Substitutions in a nanobody modelled against an Rrf2 family regulator

The starting design is a nanobody (VHH) set against a largely helical and looped surface of an Rrf2 family transcriptional regulator from a Flavobacteriales bacterium. All structures and effects on binding here are computed, reflecting how a structure prediction model rates the interface, and none is measured.

Target: MFSKTCEYAFRATVVVATASAKGGRLTLGDIAEQTAAPTAFTAKVLQDLVRAGILTSRRGPNGGFDLPPKVARTVNLRMIMEAIGDVDMDTACVMGLKECRASEPCPLHHEFIQMKNELARVLDNTYVHGLVDALNNGTTHLKR

Starting design: EVQLVESGGGLVQAGGSLRLSCVASGITLSNRLSAWYRQPPGNERDWVATILGGSTSEADSVKGRFTVSRDNAKNTLYLQMNSLEPEDTATYYCWDYSDQIWGQGTLVTVSS

Backbone model:
């Protein structure tokens, strides 16, 4: 369903936000390890997130990445997708047609429209702070 | 030099509408997190709405009434405020997350 880049962006964002809630910063290496992703790939994702303002980076011996509290309370999953350029998940045609229109539906359009609408609702209404809170109280997990 | 300049505030009757503008210079607003905050008299600044690309989020207290948008050609952030209530009276500020810069604010007064 999500691209690999998007999956890692979600994981990286939540991992950094969890550390930031405890006053910490994570290095590139810390994030790559915790998200189980190659370092170069992680660096690209983090660069996109910093450029958008979702993450803040700081150089030096106490440097690394953090996620400001304002971001955690106000940023939803769709904004993370926007930051990395992955914008078609809930609007793209399942059959891969160039355009998906209700007036010219692909064969699966009507079968998937409710699922796409619910995905859109989730992306728009799931905030970073809510995911961090669920991890901190032990009700959800990123790693088994 | 990065600057954010709000405008469009004023006095409006309850039920009315206003559109606020925030013109940015020294930065390009496209693909950057930007937000509106407001400070009611005697209170702290509260989050109103945030935008990145085509995506927005709004505080529960303003959902359905306020819409944040951006005009990339004019490098301007907008807040369309409908169905205004006296409780919406505040100084409204725009905020850039990346440079952590506030504008000077624009006062909105909603009379009953």
């Amino acid at each position: 369903m999500f691209s690999k880049t998007c999956e890692y962006a979600f994981r990286a964002t939540v991992v950094v936000a969890t550390a930031s809630a405890k006053g910490g910063r994570l290095t590139l290496g810390d994030i790559a390890e915790q998200t189980a992703a190659p370092t170069a790939f992680t660096a690209k994702v983090l660069q996109d997130l910093v450029r958008a303002g979702i993450l803040t980076s700081r150089r030096g011996p106490n440097g690394g990445f953090d996620l400001p509290p304002k971001v955690a309370r106000t940023v939803n999953l769709r904004m993370i997708m926007e930051a990395i350029g992955d914008v078609d998940m809930d609007t793209a045609c399942v059959m891969g047609l160039k355009e998906c229109r209700a007036s010219e539906p692909c064969p699966l359009h009507h079968e998937f429209i409710q699922m796409k609408n619910e995905l859109a609702r989730v992306l728009d209404n799931t905030y970073v702070h809510g995911l961090v809170d669920a991890l901190n109280n032990g009700t959800t997990h990123l790693k088994r | 030099e990065v600057q954010l300049v709000e405008s469009g505030g004023g006095l409006v009757q309850a039920g009315g509408s206003l559109r606020l503008s925030c013109v940015a210079s020294g930065i390009t607003l496209s693909n950057r997190l930007s937000a509106w905050y407001r400070q009611p008299p005697g209170n702290e600044r509260d989050w109103v709405a945030t935008i990145l690309g085509g995506s927005t989020s709004e505080a529960d207290s303003v959902k359905g009434r306020f819409t944040v948008s951006r005009d990339n050609a004019k490098n301007t952030l907008y807040l369309q405020m409908n169905s205004l209530e006296p409780e919406d009276t505040a100084t409204y500020y725009c905020w850039d997350y990346s440079d952590q810069i506030w504008g000077q604010g624009t006062l909105v007064t909603v009379s009953s």

Numbering is sequential along each chain, without an antibody scheme. In CDR1, L33 forms a backbone-to-backbone hydrogen bond with target A52 and rests against target G53, I54 and V75. CDR2 covers the helix running through target R78, M79, E82 and A83, using T50, L52 and S55, while its T56 and S57 hydrogen-bond to target N76 and T74. In CDR3, Y97 lies against target K70 and V71 and hydrogen-bonds to target T74. The binder's Y37, W95 and W102 also surround target K70, and its W47 meets target T74 and Y127.

Mutant 1. With N to G at position 31 (CDR1) and S to G at position 57 (CDR2), the modelled interface improves. Position 31 only grazes target R51 and A52, before and after. G57 gives up the serine's hydrogen bond to the target T74 backbone and most of its contact with target Y127, but binder T50 now bonds to that backbone instead. Binder L33 loses target V75, and binder Y97 and W102 lose target K70. These contacts do not clearly explain the gain, though glycine may let the loops settle more easily. Both substitutions are carried forward.

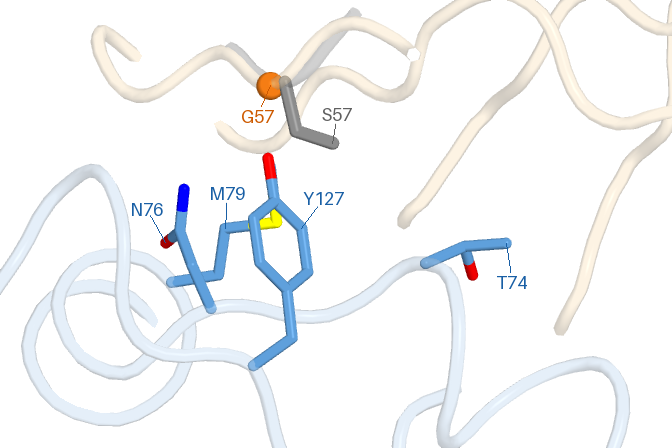
S to G at binder position 57 near target T74, N76, M79 and Y127, with the old side chain in gray, the new in orange and target residues in blue. Dashes in these pictures mark polar contacts in a single prediction; the text goes by what most predictions agree on, which may be fewer bonds.

Mutant 2. R to F at position 32 and L to Y at position 33, both in CDR1, make the modelled interface deteriorate sharply. R32 had little contact, whereas L33 bonded to target A52 and lay against target I54. The mutant cannot be placed reliably, so its contacts are unknown. Tyrosine may be too bulky for the leucine's site, but the two substitutions cannot be separated.

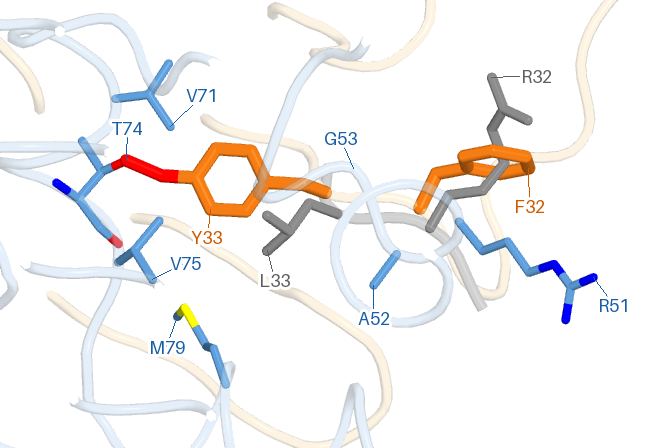
L to Y at binder position 33 and R to F at 32, near target A52, G53, V75 and M79.

Mutant 3. This mutant combines G to V at position 57 in CDR2 with W to Q at 95, Y to W at 97 and S to Y at 98 in CDR3. It scores far below the best design so far. Y97 had covered target G53 and V71 and bonded to target T74, while the other altered residues made only light contact. No dependable binding geometry emerges. Larger rings at 97 and 98 could crowd the target's A52–G53 turn, although any of the changes may be responsible.

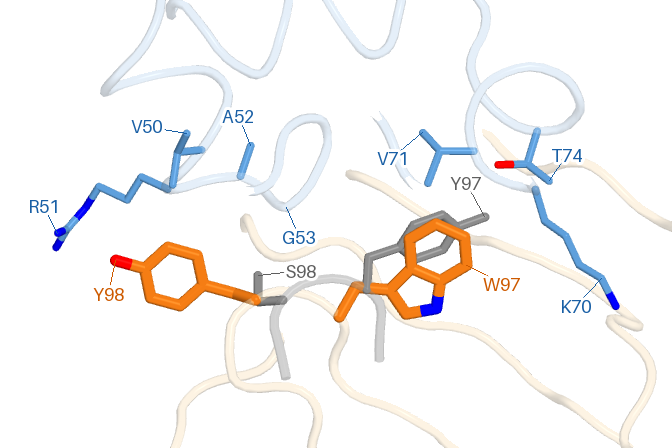
Y to W at binder position 97 and S to Y at 98, near target R51, A52, G53, V71 and T74.

Mutant 4. The substitutions are S to A at position 55 and E to Y at 58 in CDR2, with Y to E at 97 and Q to K at 100 in CDR3. The modelled interface improves. A55 keeps the serine's contacts with target R78 and M79, and Y58 makes a backbone hydrogen bond to target Y127, which the glutamate only brushed. E97 still lies against target G53 and V71 but drops the bond to target T74. K100 stays peripheral, near target T56 and P68. Binder L33 regains target G53 and V75, and binder W102 regains target K70. An acidic residue at 97 may suit the neighborhood of that lysine, but no salt bridge is seen and no single change can be credited. All four are kept, making this the best design so far.

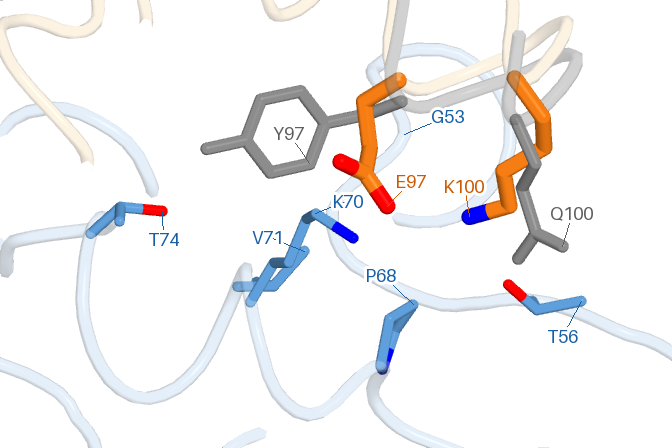
Y to E at binder position 97 and Q to K at 100, near target G53, T56, P68, K70, V71 and T74.

Mutant 5. After R to H at position 32 and L to A at position 33 in CDR1, the mutant scores below the best design so far. A33 retains the backbone bond to target A52, which needs no particular side chain, but no longer reaches target G53, I54 or V75. Binder Y37 and W102 also lose target K70, and binder E97 loses target V71. H32 gains contact with target A52, and binder L52 with target I54, but these apparently do not replace the leucine's hydrophobic packing.

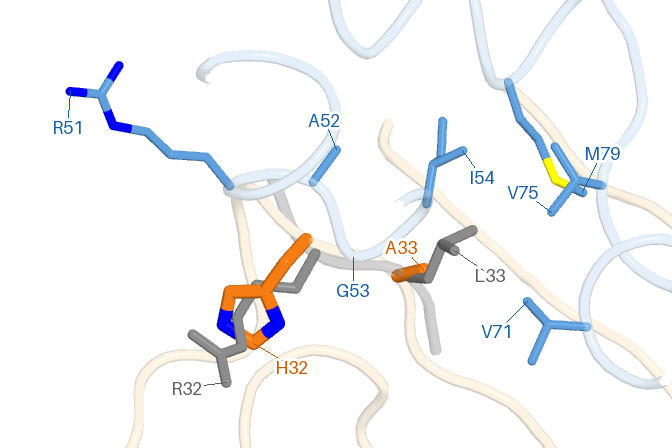
L to A at binder position 33 and R to H at 32, near target A52, G53, I54 and V75.

Mutant 6. G to T at position 31 in CDR1 accompanies L to V at 52, A to K at 55 and G to D at 57 in CDR2. The modelled interface deteriorates severely, and the binder's placement becomes uncertain. L52 had spanned target A52, M79, E82 and A83, a reach that valine may lack. Lysine at 55 would also bring a positive charge beside target R78. Both explanations are inferences, and replacing the lightly contacting glycines could matter too.

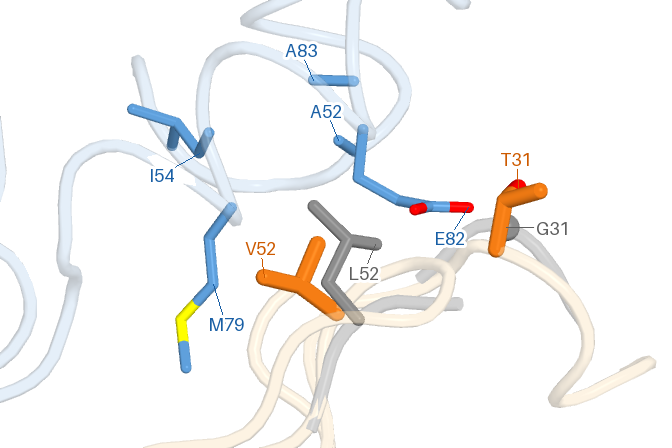
L to V at binder position 52 and G to T at 31, overlaid on the earlier design's pose near target A52, I54, M79, E82 and A83.

Mutant 7. R to H at position 32 (CDR1) and G to R at position 54 (CDR2) leave the modelled interface rated about level with the best design so far. G54 only skimmed target E82, whereas R54 reaches target V87 and forms a salt bridge with target D88. Binder S98 adds hydrogen bonds to the backbone of target R51 and A52. The new contacts bring no net gain, perhaps because exposed polar pairs compete with water, and neither substitution is kept. H32, in slight contact here, appears tolerated, which points to A33 as the likelier problem in mutant 5.

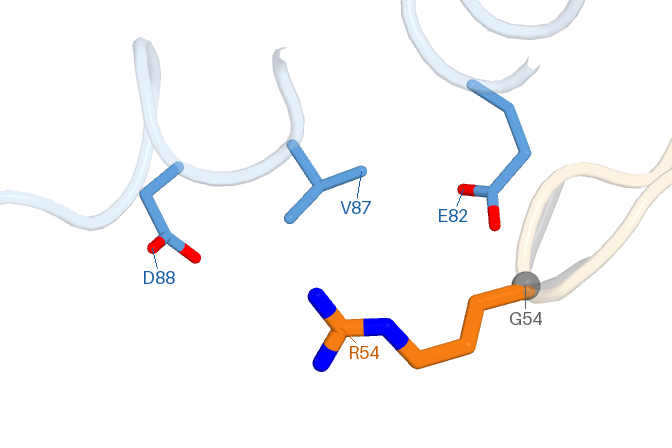
G to R at binder position 54, near target E82, V87 and D88.

Mutant 8. Here the substitutions are L to F at position 33 (CDR1), L to W at 52 and Y to D at 58 (CDR2), and K to L at 100 (CDR3). The mutant scores far below the best design so far and has no trustworthy placement. The two leucines had filled neighboring sites around target I54, V75, M79 and A83, where rigid aromatic rings may not fit. The substitution at 58 also alters the residue that bonded to target Y127, so the cause remains open.

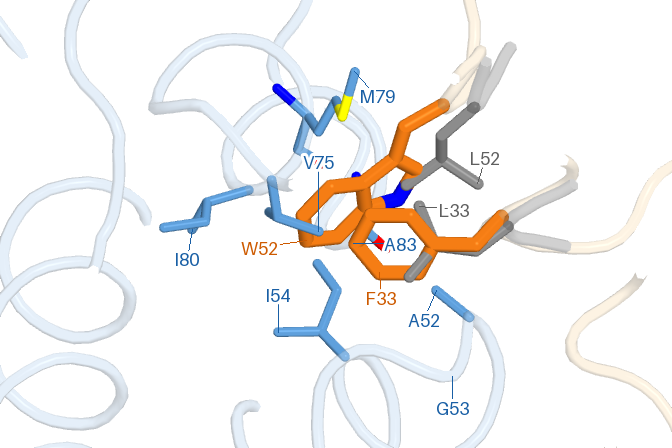
L to F at binder position 33 and L to W at 52, overlaid on the earlier design's pose near target A52, I54, V75, M79 and A83.

Mutant 9. A steep deterioration of the modelled interface is not assumed from any one residue here.

Correction aside, the substitutions are G to R at position 31 (CDR1), A to P at 55 (CDR2), and E to D at 97 and S to T at 98 (CDR3), and the mutant scores far below the best design so far. R31 and T98 remain marginal contacts. P55 keeps target R78 and M79 and adds target E82, but the shorter D97 only grazes target G53 and V71. Binder L33 loses target V75, binder Y37 loses target K70, and binder L52 exchanges target A83 for I54. Reduced reach at 97 and a proline constraining CDR2 are both plausible causes.

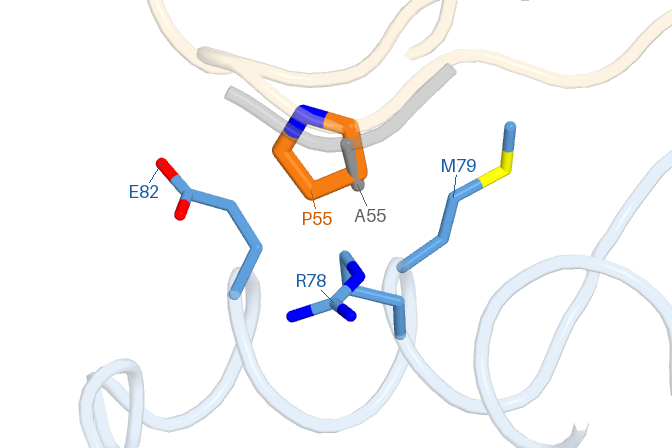
A to P at binder position 55, near target R78, M79 and E82.

Mutant 10. Pairing L to Y at position 52 (CDR2) with E to D at position 97 (CDR3) makes the modelled interface deteriorate greatly. Y52 touches the same target residues as leucine: A52, M79, E82 and A83. However, binder L33 loses target I54 and V75, possibly displaced by the ring. D97 again falls away from target G53 and V71. This repeat of mutant 9 suggests that aspartate is too short, without isolating its effect.

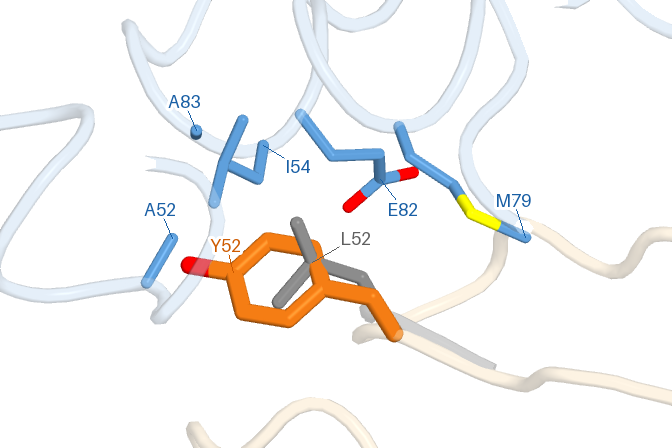
L to Y at binder position 52, near target A52, I54, M79, E82 and A83.

Mutant 11. With T to Q at position 50 and L to R at position 52, both in CDR2, the score falls far below that of the best design so far. Both original residues lay against target M79, and the model finds no convincing arrangement for their replacements. Long polar side chains probably suit this hydrophobic patch poorly, since burying them costs favorable interactions with water.

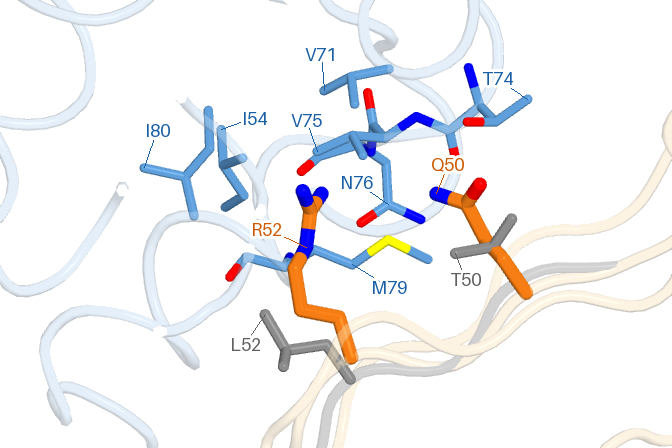
L to R at binder position 52 and T to Q at 50, overlaid on the earlier design's pose near target I54, T74, V75 and M79.

Mutant 12. G to R at position 54 (CDR2), now with S to A at position 98 (CDR3), leaves the score essentially unchanged. R54 again meets target V87, but this time forms a salt bridge and a backbone hydrogen bond with target E82. A98, like the serine, only brushes target R51, A52 and G53. The arginine's switch of partner from mutant 7 suggests a mobile side chain at the rim. Neither substitution is retained.

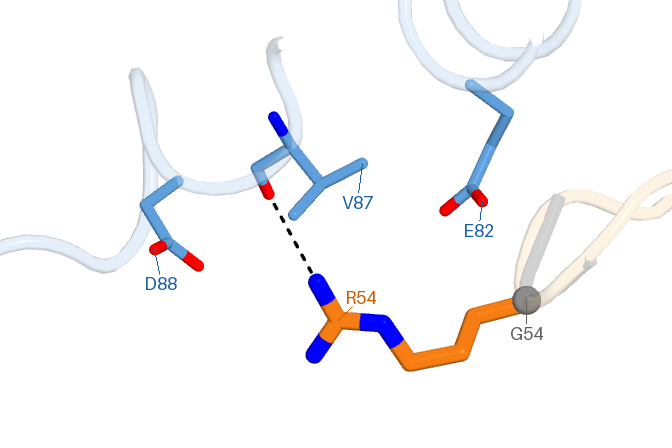
G to R at binder position 54, shown with target E82, V87 and D88.

Mutant 13. The substitutions are L to A at position 33 and S to L at 34 (CDR1), G to S at 54 (CDR2), and K to Q at 100 (CDR3). The modelled interface deteriorates heavily. As in mutant 5, A33 keeps its backbone bond but loses target G53, I54 and V75, and binder Y37 and W102 lose target K70. Hydrogen bonds from S54 to target E82 and from binder S98 to target R51 do not compensate. Position 100 stays peripheral. Position 34 has no stable target contact either way, so any effect of L34 is probably indirect.

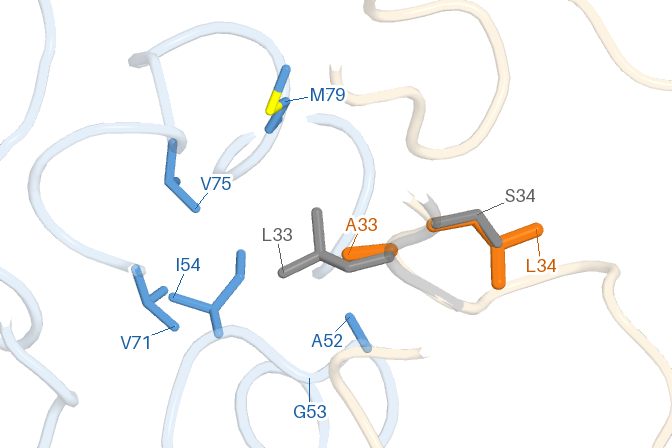
L to A at binder position 33 and S to L at 34, near target A52, G53, I54 and V75.

Mutant 14. G to D at position 53 and T to I at 56 in CDR2 join E to L at 97 and S to N at 98 in CDR3. The result scores far below the best design so far, with no reliable docking. Binder G53 lay near target E82, which could repel an aspartate. Binder T56 had made a backbone bond to target N76, and E97 had covered target G53 and V71. Without new contacts to compare, the loss cannot be assigned.

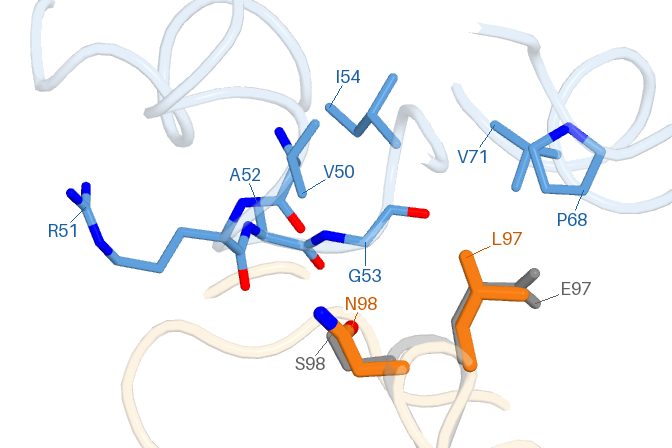
E to L at binder position 97 and S to N at 98, overlaid on the earlier design's pose near target R51, A52, G53, P68 and V71.

Mutant 15. G to N at position 31 in CDR1 is combined with G to Y at 53, G to N at 54 and A to N at 55 in CDR2. The modelled interface deteriorates sharply. Y53 gains contact with target E82 and A83, and N55 trades target M79 for a hydrogen bond to target E82. N54 remains marginal and N31 has no lasting contact. Although binder L52 picks up target I54, binder L33 loses target G53, I54 and V75. The enlarged CDR2 tip may be gaining rim contacts at the expense of central packing.

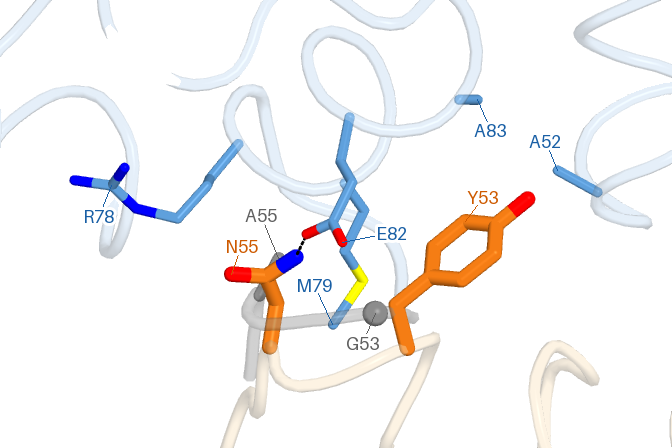
A to N at binder position 55 and G to Y at 53, near target R78, M79, E82 and A83.

The best design overall is mutant 4, which carries G31, A55, G57, Y58, E97 and K100. It scores above the starting design, and its confidently predicted interface also includes a hydrogen bond from framework K63 to target N125.

Final design: EVQLVESGGGLVQAGGSLRLSCVASGITLSGRLSAWYRQPPGNERDWVATILGGATGYADSVKGRFTVSRDNAKNTLYLQMNSLEPEDTATYYCWDESDKIWGQGTLVTVSS

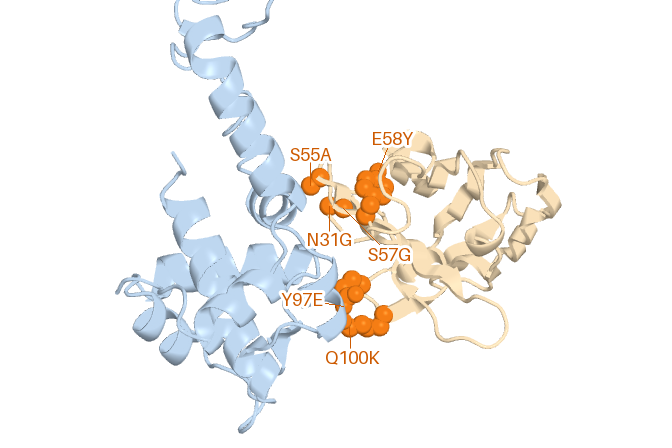
The final complex, with the target in pale blue, the binder in pale orange and side chains that differ from the start as orange spheres.

For this target, the predictions favor medium-sized aliphatic side chains at the center: binder L33 against target G53, I54 and V75, and binder L52 against target A52, M79 and A83. Every mutant replacing either leucine scores lower, though always alongside other substitutions. They also favor a compact CDR2, with T50 and A55 over target M79, glycine at 53 and 57, and backbone bonds from binder T56 and Y58 to target N76 and Y127. Binder position 97 appears to need enough reach for target G53 and V71, as glutamate or tyrosine provides, while the binder's aromatic Y37, W95 and W102 surround target K70 and its W47 covers target T74 and Y127. The predictions argue against shrinking or enlarging the leucines, placing charge on the M79 patch, or shortening position 97 to aspartate. Extra polar contacts toward target E82 and D88 bring no predicted gain in binding and are not worth any loss of central packing.